The target is a glutathione binding-like protein from Pseudomonas, possibly a single domain of it.

Target sequence: MHFELFAADKIPQAIARYRRLVNEAFATMDSRLAVHPYLAGEEYSIADIAQFGWTHIARIVDFDFSAHKHLSVWHERVAARPAVQRGIVLPAPATGA

The starting design is an 86-residue minibinder: MKKYSKKAKKIIKFKKKLKKKFPPVFKYYVGPGSPLYETSKVILDFLESLNLSDEKFEDLLENILRIAAAAAEDVKDDPKYEEFFS

Predicted complex (target, then binder):
């Protein structure tokens, strides 16, 4: 009986499944960004702030979303904002009081 | 209970910090019925499935909080969000 061997193989399948689900969520964002400059429409909003954290984290853990070209352009545009840059670069206490 | 690992506890702490510091961001990130809840849930599940050290996992969550706090400066005076930041 080799069901235990199949169970041991499920951990790679679970990771692959979560990776597919993340990719589908990013594809949904990409489709929206194909017709809107920002996730909630024409203006930068809390929706972009909320989602940028996830696309930033995706880059840190080497989740490649470069195939989602509208999402990628949006990510770089949001990342370039001075306020967002301050958040990205401050793991240490800010001294610019 | 195996499902309440150290990472699960860190996610709970992250959600509490997000709700306390940024109610508008929390509404969009993690609340049921939020526009972005499913994306948040899926990415958290993915991150939890990775074999990250507990320190690295916590650092990723703290990155999200820090970026949201800094980025909120751009929208804090927006009339659409006055109720959320007042």
């Amino acid at each position: 009986m080799h069901f235990e061997l199949f169970a041991a193989d499920k951990i790679p399948q679970a990771i692959a499944r979560y990776r597919r689900l993340v990719n589908e969520a990013f594809a949904t964002m990409d489709s929206r960004l194909a017709v809107h400059p920002y996730l909630a429409g024409e203006e930068y909003s809390i929706a972009d702030i909320a989602q940028f954290g996830w696309t930033h984290i995706a880059r840190i853990v080497d989740f490649d979303f470069s195939a989602h070209k509208h999402l990628s352009v949006w990510h770089e545009r949001v990342a370039a904002r001075p306020a967002v840059q301050r958040g990205i670069v401050l793991p240490a206490p800010a001294t610019g009081a | 209970m195996k499902k309440y690992s150290k990472k699960a506890k860190k996610i709970i702490k992250f959600k509490k910090k997000l709700k306390k510091k940024f109610p508008p961001v929390f509404k969009y990130y993690v609340g049921p019925g939020s526009p972005l809840y499913e994306t948040s849930k899926v990415i958290l599940d993915f991150l939890e499935s990775l074999n990250l050290s507990d320190e690295k996992f916590e650092d990723l969550l703290e990155n999200i909080l820090r970026i949201a706090a800094a980025a909120a400066e751009d929208v804090k005076d927006d009339p659409k969000y006055e109720e959320f930041f007042s």

The site is largely helical and hydrophobic. It runs from the target's Tyr18 and Val22, across Trp54, Ile57 and Val61, to an edge bearing Tyr44 and Arg81. All structures and binding outcomes here come from computation, not experiment. Each variant carries substitutions in the binder and is compared with the reference, the best design so far.

## Variant 1

Leucine 60 to isoleucine comes with tyrosine 81 to phenylalanine. Leu60 rests on the target's Ile57 and Ile60, while Tyr81 hydrogen-bonds to the backbone of target Ile46. How would these substitutions change engagement?

Result: They weaken predicted engagement. The isoleucine keeps leucine's partners, and Phe81 touches target Ser45 and Ile46 without the hydrogen bond. Either that loss or the altered branching at 60 could be responsible.

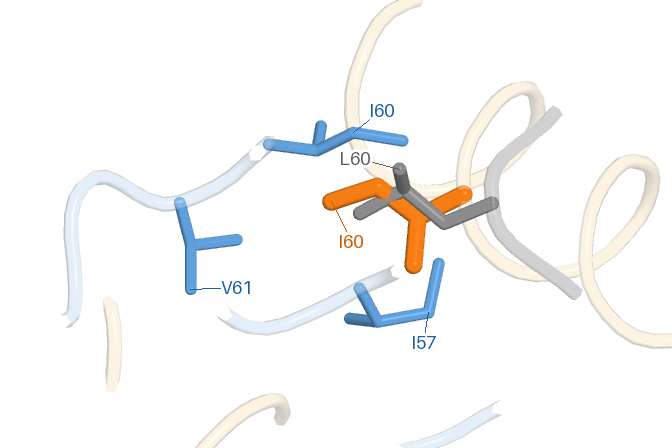
Leucine 60 to isoleucine near target Ile57, Ile60 and Val61, with the old side chain gray, the new one orange and target residues blue. Throughout, dashed lines are the polar contacts of just the one model drawn; the description keeps to bonds found in a majority of the models.

## Variant 2

Tyr28 grazes the target's Ile46 and Ala50, and Asp74 meets target Tyr44 and forms a salt bridge with Arg81. Is the binder improved by tyrosine 28 to phenylalanine with aspartate 74 to leucine?

Result: It appears not; predicted binding worsens. Phe28 lies against target Ile46 and Ala47. Leu74 retains Tyr44 but cannot pair with arginine, a possible cost.

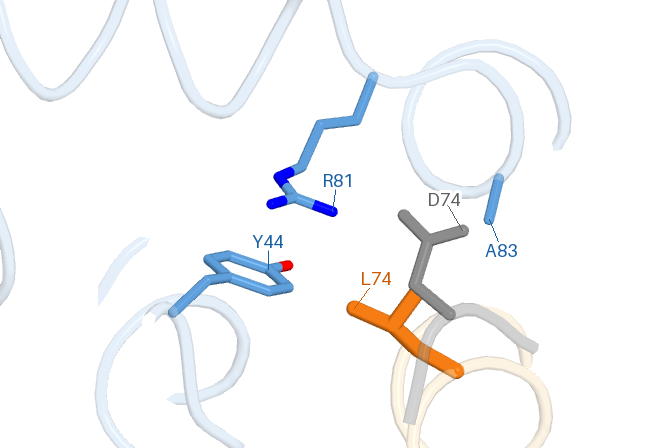
Aspartate 74 to leucine beside target Tyr44, Arg81 and Ala83.

## Variant 3

Leu50 touches the target's Val61, and Leu60 its Ile57 and Ile60. Does leucine 50 to phenylalanine with leucine 60 to methionine make a better binder than the reference?

Result: No, it is predicted to be far poorer. Phe50 finds no stable partner, Met60 keeps only target Ile57, and binder Leu47 loses Val61. This aliphatic patch seems sensitive to side-chain shape.

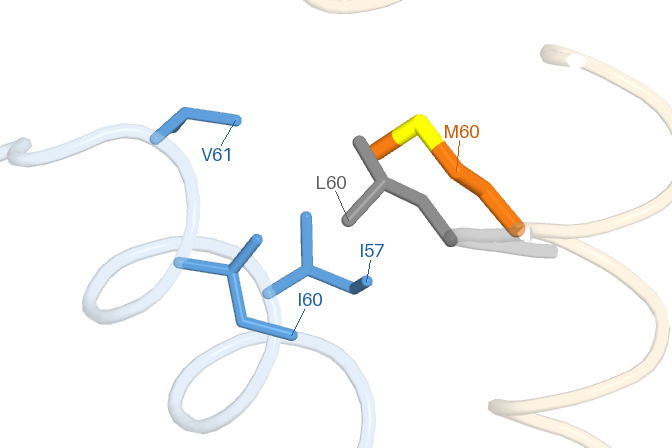
Leucine 60 to methionine with target Ile57, Ile60 and Val61.

## Variant 4

The substitutions are valine 42 to glutamate, aspartate 45 to asparagine, leucine 47 to arginine and glutamate 73 to leucine. Val42 contacts the target's Leu21 and Val22, Asp45 its Tyr18, and Leu47 its Ile57 and Val61; Glu73 brushes its Arg86. Would this variant outcompete the reference?

Result: No, it is predicted to lose badly. No reliable binding arrangement emerges, plausibly because charges at 42 and 47 would face hydrophobic surface.

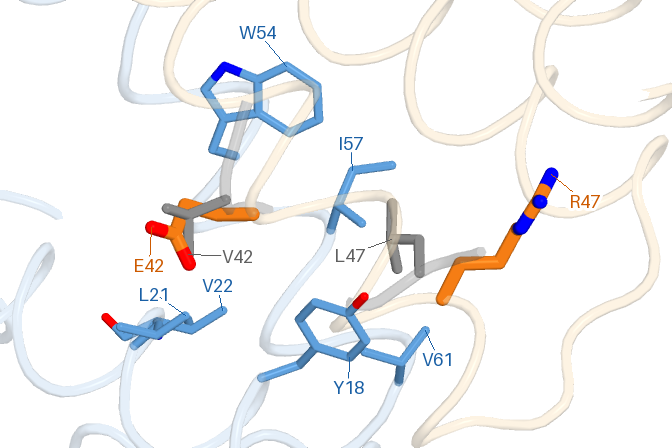
Valine 42 to glutamate and leucine 47 to arginine, overlaid on the reference pose near target Leu21, Val22, Ile57 and Val61.

## Variant 5

Ala72 lies at the fringe of the target's Ile49, and Asp74 pairs with its Arg81. What do alanine 72 to glycine and aspartate 74 to lysine do to the strength of the complex?

Result: They greatly weaken the modelled complex. Gly72 still skims Ile49, while Lys74 loses the salt bridge and only grazes target Ala83. A positive charge near arginine may be unfavorable, and glycine may loosen the binder's helix.

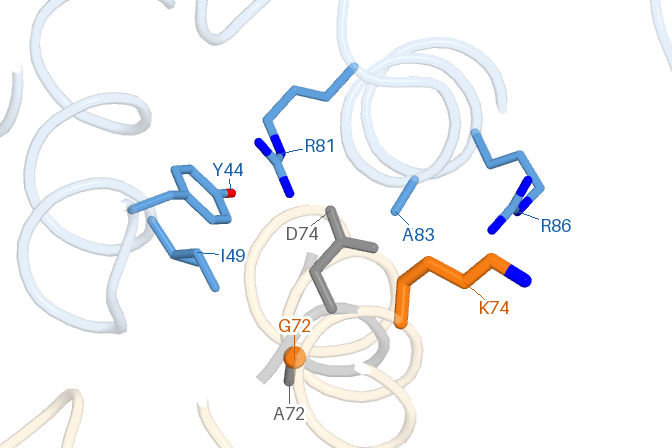
Aspartate 74 to lysine and alanine 72 to glycine near target Ile49, Arg81 and Ala83.

## Variant 6

Leu36 sits against the target's Gln51, and Leu47 against its Ile57 and Val61. How would leucine 36 to isoleucine with leucine 47 to methionine change engagement?

Result: Predicted engagement weakens. Ile36 adds target Ala47, but Met47 lets go of Val61. Hydrophobic character alone may not be enough at 47.

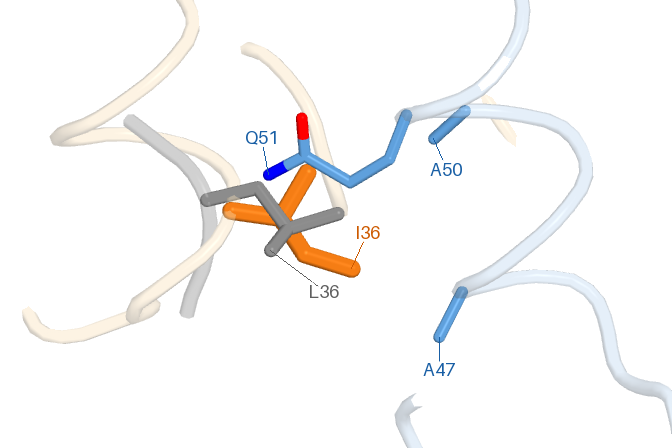
Leucine 36 to isoleucine with target Ala47, Ala50 and Gln51.

## Variant 7

Ser40 lies against the target's Trp54, and Ile67 nestles among its Phe52, His56, Gly87 and Ile88. Is the binder improved by serine 40 to leucine with isoleucine 67 to leucine?

Result: It appears not; predicted binding is far worse. The model cannot place the binder with confidence. Leu40 may crowd the tryptophan, or Leu67 may fit the pocket poorly.

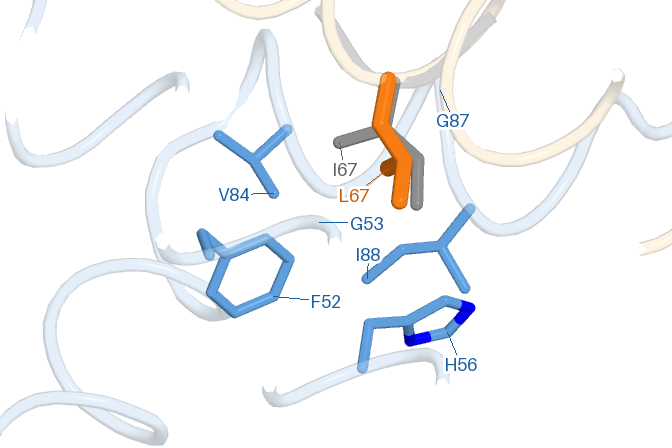
Isoleucine 67 to leucine among target Phe52, His56, Gly87 and Ile88.

## Variant 8

Asp45 touches the target's Tyr18, while Glu48 has no lasting partner. Does aspartate 45 to glutamate with glutamate 48 to serine make a better binder?

Result: No, it is predicted to be on par with the reference. Glu45 keeps Tyr18, and Ser48 just reaches target Lys10. Both positions seem peripheral enough to absorb these changes.

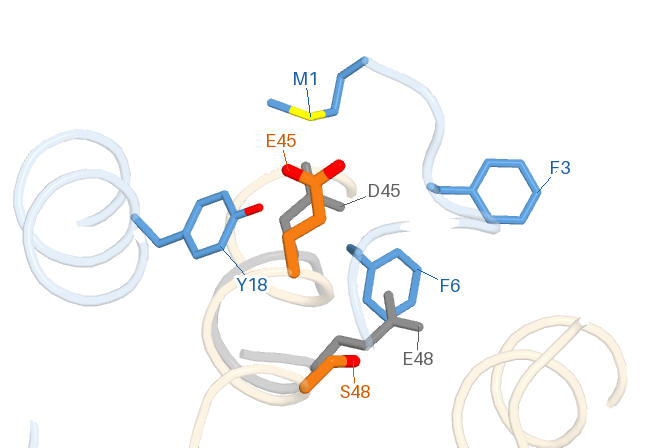
Aspartate 45 to glutamate and glutamate 48 to serine, with target Phe3, Phe6 and Tyr18.

## Variant 9

Valine 42 to threonine joins aspartate 45 to asparagine. Val42 covers the target's Leu21 and Val22, and Asp45 meets its Tyr18. Would this variant outcompete the reference?

Result: Plausibly not; the predictions are evenly matched. Both new residues keep the old partners, threonine probably because it mimics valine's shape. Asn45 is therefore unlikely to explain the outcome of variant 4.

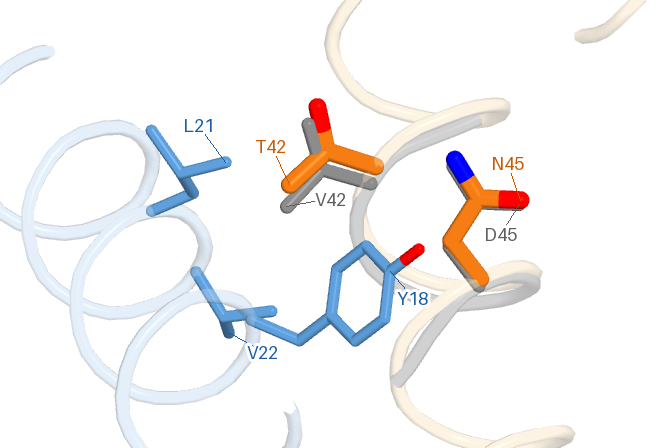
Valine 42 to threonine and aspartate 45 to asparagine against target Tyr18, Leu21 and Val22.

## Variant 10

Ile64 contacts the target's Gly53, Trp54 and Ile57, and Asp74 its Tyr44 and Arg81. What do isoleucine 64 to phenylalanine and aspartate 74 to serine do to the complex?

Result: Nothing notable happens to its predicted strength. Phe64 keeps the old partners and reaches target Ala50, while Ser74 gives up the salt bridge. The ring may offset that loss, or a small polar residue may simply be acceptable at 74.

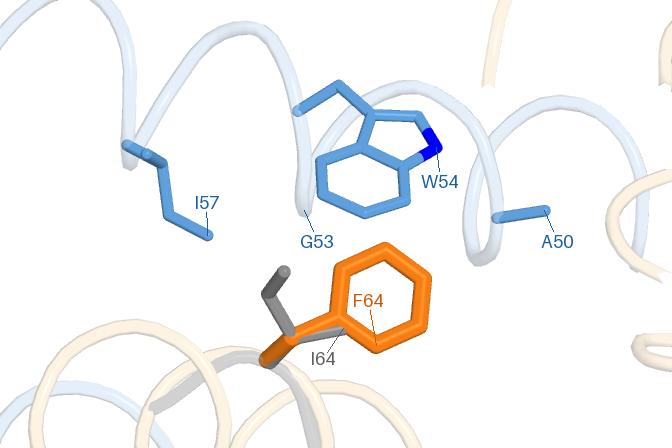
Isoleucine 64 to phenylalanine over target Ala50, Gly53, Trp54 and Ile57.

## Variant 11

This variant combines aspartate 45 to alanine, serine 49 to aspartate, asparagine 63 to glutamine and aspartate 74 to isoleucine. Asp45 and Ser49 touch the target's Tyr18, Asn63 skims its His56 and Ile57, and Asp74 pairs with its Arg81. How would engagement change?

Result: Predicted engagement falls sharply. With no dependable pose, contacts cannot identify the cause, though a hydrophobic residue at 74 again accompanies a decline.

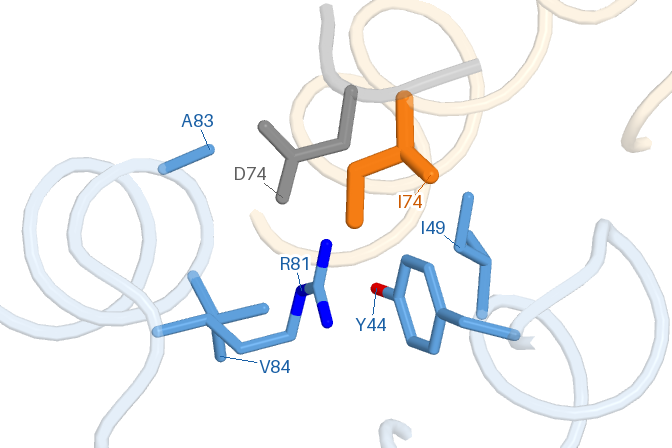
Aspartate 74 to isoleucine, overlaid on the reference pose near target Tyr44, Arg81 and Ala83.

## Variant 12

Leucine 47 to lysine comes with lysine 56 to tryptophan, arginine 66 to glutamine and aspartate 74 to alanine. Leu47 covers the target's Ile57 and Val61, Lys56 brushes its Ile60, Arg66 hydrogen-bonds to its backbone at Gly87 and Leu90, and Asp74 pairs with its Arg81. Is the binder improved?

Result: It appears not; predicted binding is much worse, and the binder's placement is uncertain. As in variant 4, a charge at 47 is a suspect, though the other changes may contribute.

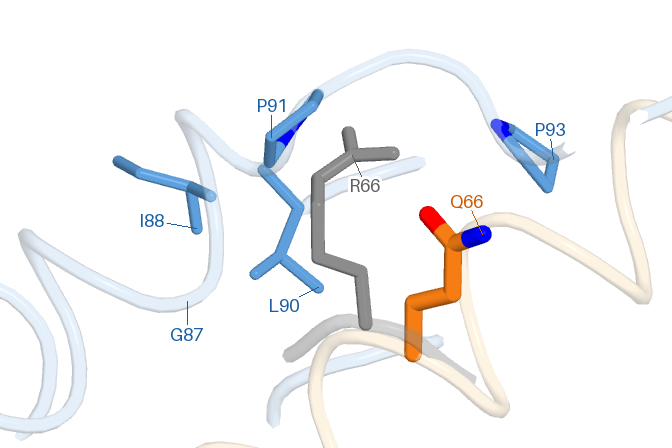
Arginine 66 to glutamine beside target Gly87, Leu90 and Pro91.

## Variant 13

Asp45 touches the target's Tyr18, and Ile64 its Gly53, Trp54 and Ile57. Does aspartate 45 to lysine with isoleucine 64 to tyrosine make a better binder?

Result: Yes, it is predicted to be better, and it becomes the reference. Lys45 stays on Tyr18. Tyr64 covers the same surface as Phe64 did and also hydrogen-bonds to the backbone of target Ala50. That bond is a plausible source of the gain, although neither substitution is tested alone.

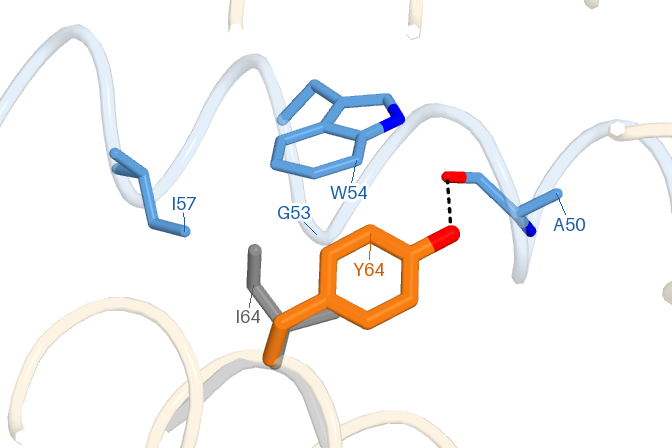
Isoleucine 64 to tyrosine with target Ala50, Gly53, Trp54 and Ile57.

## Variant 14

Ile43 contacts the target's Val22, Phe26 and Trp54, whereas Glu82 has no steady partner. Would isoleucine 43 to methionine with glutamate 82 to leucine outcompete the new reference?

Result: Plausibly not; they look evenly matched in the model, so the reference stays. Met43 keeps Val22 and Trp54 but loses Phe26, and Leu82 remains unengaged. Either hydrophobic side chain seems to serve at 43.

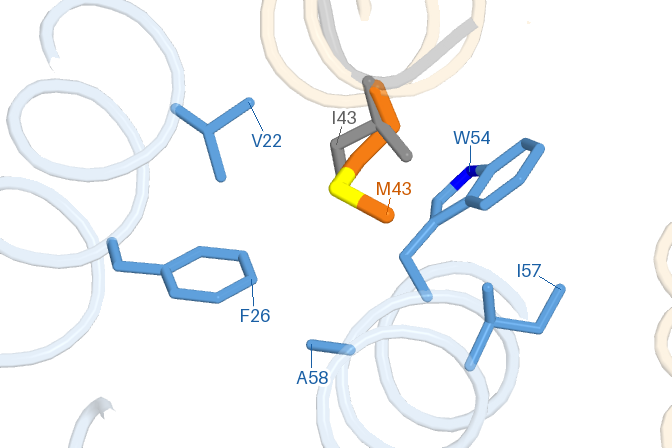
Isoleucine 43 to methionine near target Val22, Phe26 and Trp54.

## Variant 15

The substitutions are tyrosine 29 to methionine, isoleucine 43 to methionine, phenylalanine 46 to tyrosine and tyrosine 81 to lysine. In the reference, Tyr29 touches the target's Ile46 and Ala47, Ile43 its Val22, Phe26 and Trp54, and Phe46 its Tyr18, Arg19, Val22 and Phe63. Tyr81 hydrogen-bonds to the backbone of target Ile46. What happens to the strength of the complex?

Result: The modelled complex strengthens, and these substitutions are all carried forward. Tyr46 keeps the ring's contacts and adds a hydrogen bond to target Arg19. Met29 moves to Trp54, and Met43 trades Phe26 for Ile57 and Ala58.

Lys81 leaves the interface while binder Phe85 settles on target Ile46, so Tyr81 is dispensable here. The new bond and the repacking may both help; variant 14 suggests that Met43 alone is insufficient.

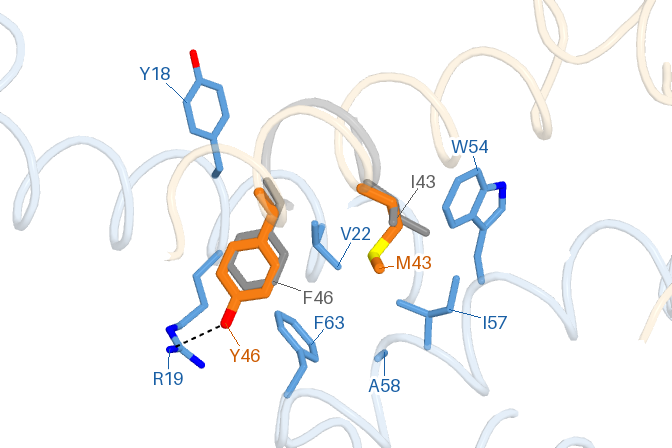
Phenylalanine 46 to tyrosine and isoleucine 43 to methionine with target Arg19, Val22, Trp54 and Ile57.

## Variant 16

Phenylalanine 14 to leucine joins alanine 70 to leucine, valine 75 to methionine and phenylalanine 85 to tryptophan. Phe14 touches the target's Trp54, and Ala70 grazes its Ala83, Arg86 and Gly87. Val75 meets target Tyr44, Ser45 and Ile49, and Phe85 target Ile46 and Ala47. How would engagement change?

Result: Predicted engagement weakens greatly. Met75 keeps valine's partners and Leu70 presses on Arg86 and Gly87, but Leu14 and Trp85 both disengage. Losing the phenylalanine contacts is a likely cost.

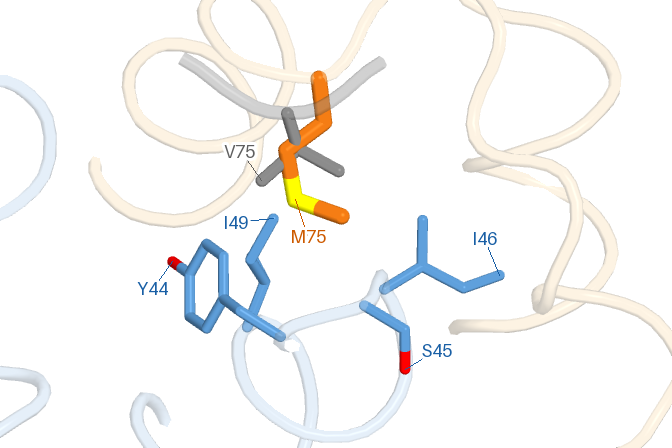
Valine 75 to methionine against target Tyr44, Ser45 and Ile49.

## Variant 17

Threonine 39 to leucine comes with leucine 44 to tryptophan, tyrosine 46 to alanine and alanine 70 to tryptophan. Thr39 hydrogen-bonds to the target's Gln51 and, like Leu44, touches its Trp54. Tyr46 bonds to target Arg19 while covering Tyr18, Val22 and Phe63, and Ala70 skims target Ala83, Arg86 and Gly87. Is the binder improved?

Result: It appears not; predicted binding is far worse. Leu39 reaches target Ala25, Phe26 and Met29, Trp44 stays on Trp54, and Trp70 bonds to the backbone of target Pro91. However, the Gln51 bond disappears, and Ala46 loses Arg19 and Val22. The added bulk apparently cannot replace these interactions.

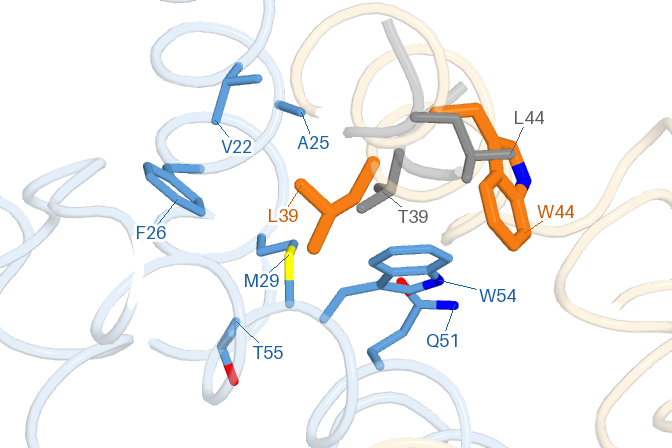
Threonine 39 to leucine and leucine 44 to tryptophan near target Phe26, Met29, Gln51 and Trp54.

## What the predictions favor

Variant 15 is the best design overall, with a confidently modelled interface and far better predicted binding than the start. It carries Met29, Met43, Lys45, Tyr46, Tyr64 and Lys81.

Final sequence: MKKYSKKAKKIIKFKKKLKKKFPPVFKYMVGPGSPLYETSKVMLKYLESLNLSDEKFEDLLENYLRIAAAAAEDVKDDPKKEEFFS

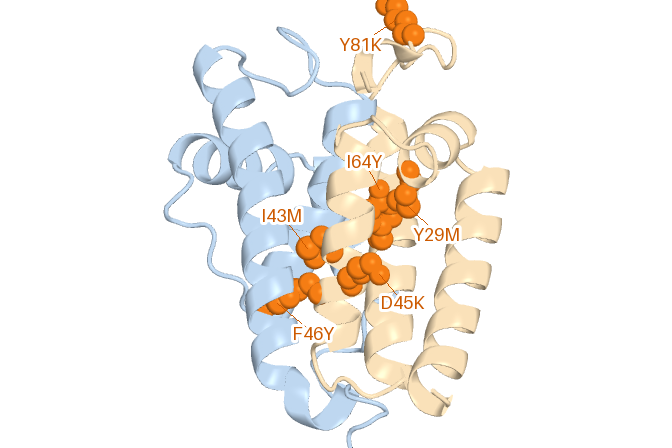
The final complex, with the target pale blue, the binder pale orange and side chains that differ from the start as orange spheres.

The predictions favor close hydrophobic packing around the target's Trp54, Ile57 and Val61. On the binder, that means leucines at 47, 50 and 60, methionine or isoleucine at 43, and retaining Phe14, Ser40, Ile67 and Phe85. They also favor side chains that both pack and hydrogen-bond: Tyr64 to the target's Ala50 backbone, Tyr46 to its Arg19, and Thr39 to its Gln51.

Binder position 42 accepts valine or threonine, and 45 accepts varied polar residues. At 74, aspartate facing target Arg81 is the safest choice, though serine is tolerated alongside Phe64.

The predictions discourage charges at 42 and 47, hydrophobic or positive residues at 74, and bulk at 40 or 70. Because every variant changes several residues, these preferences remain inferences from combinations.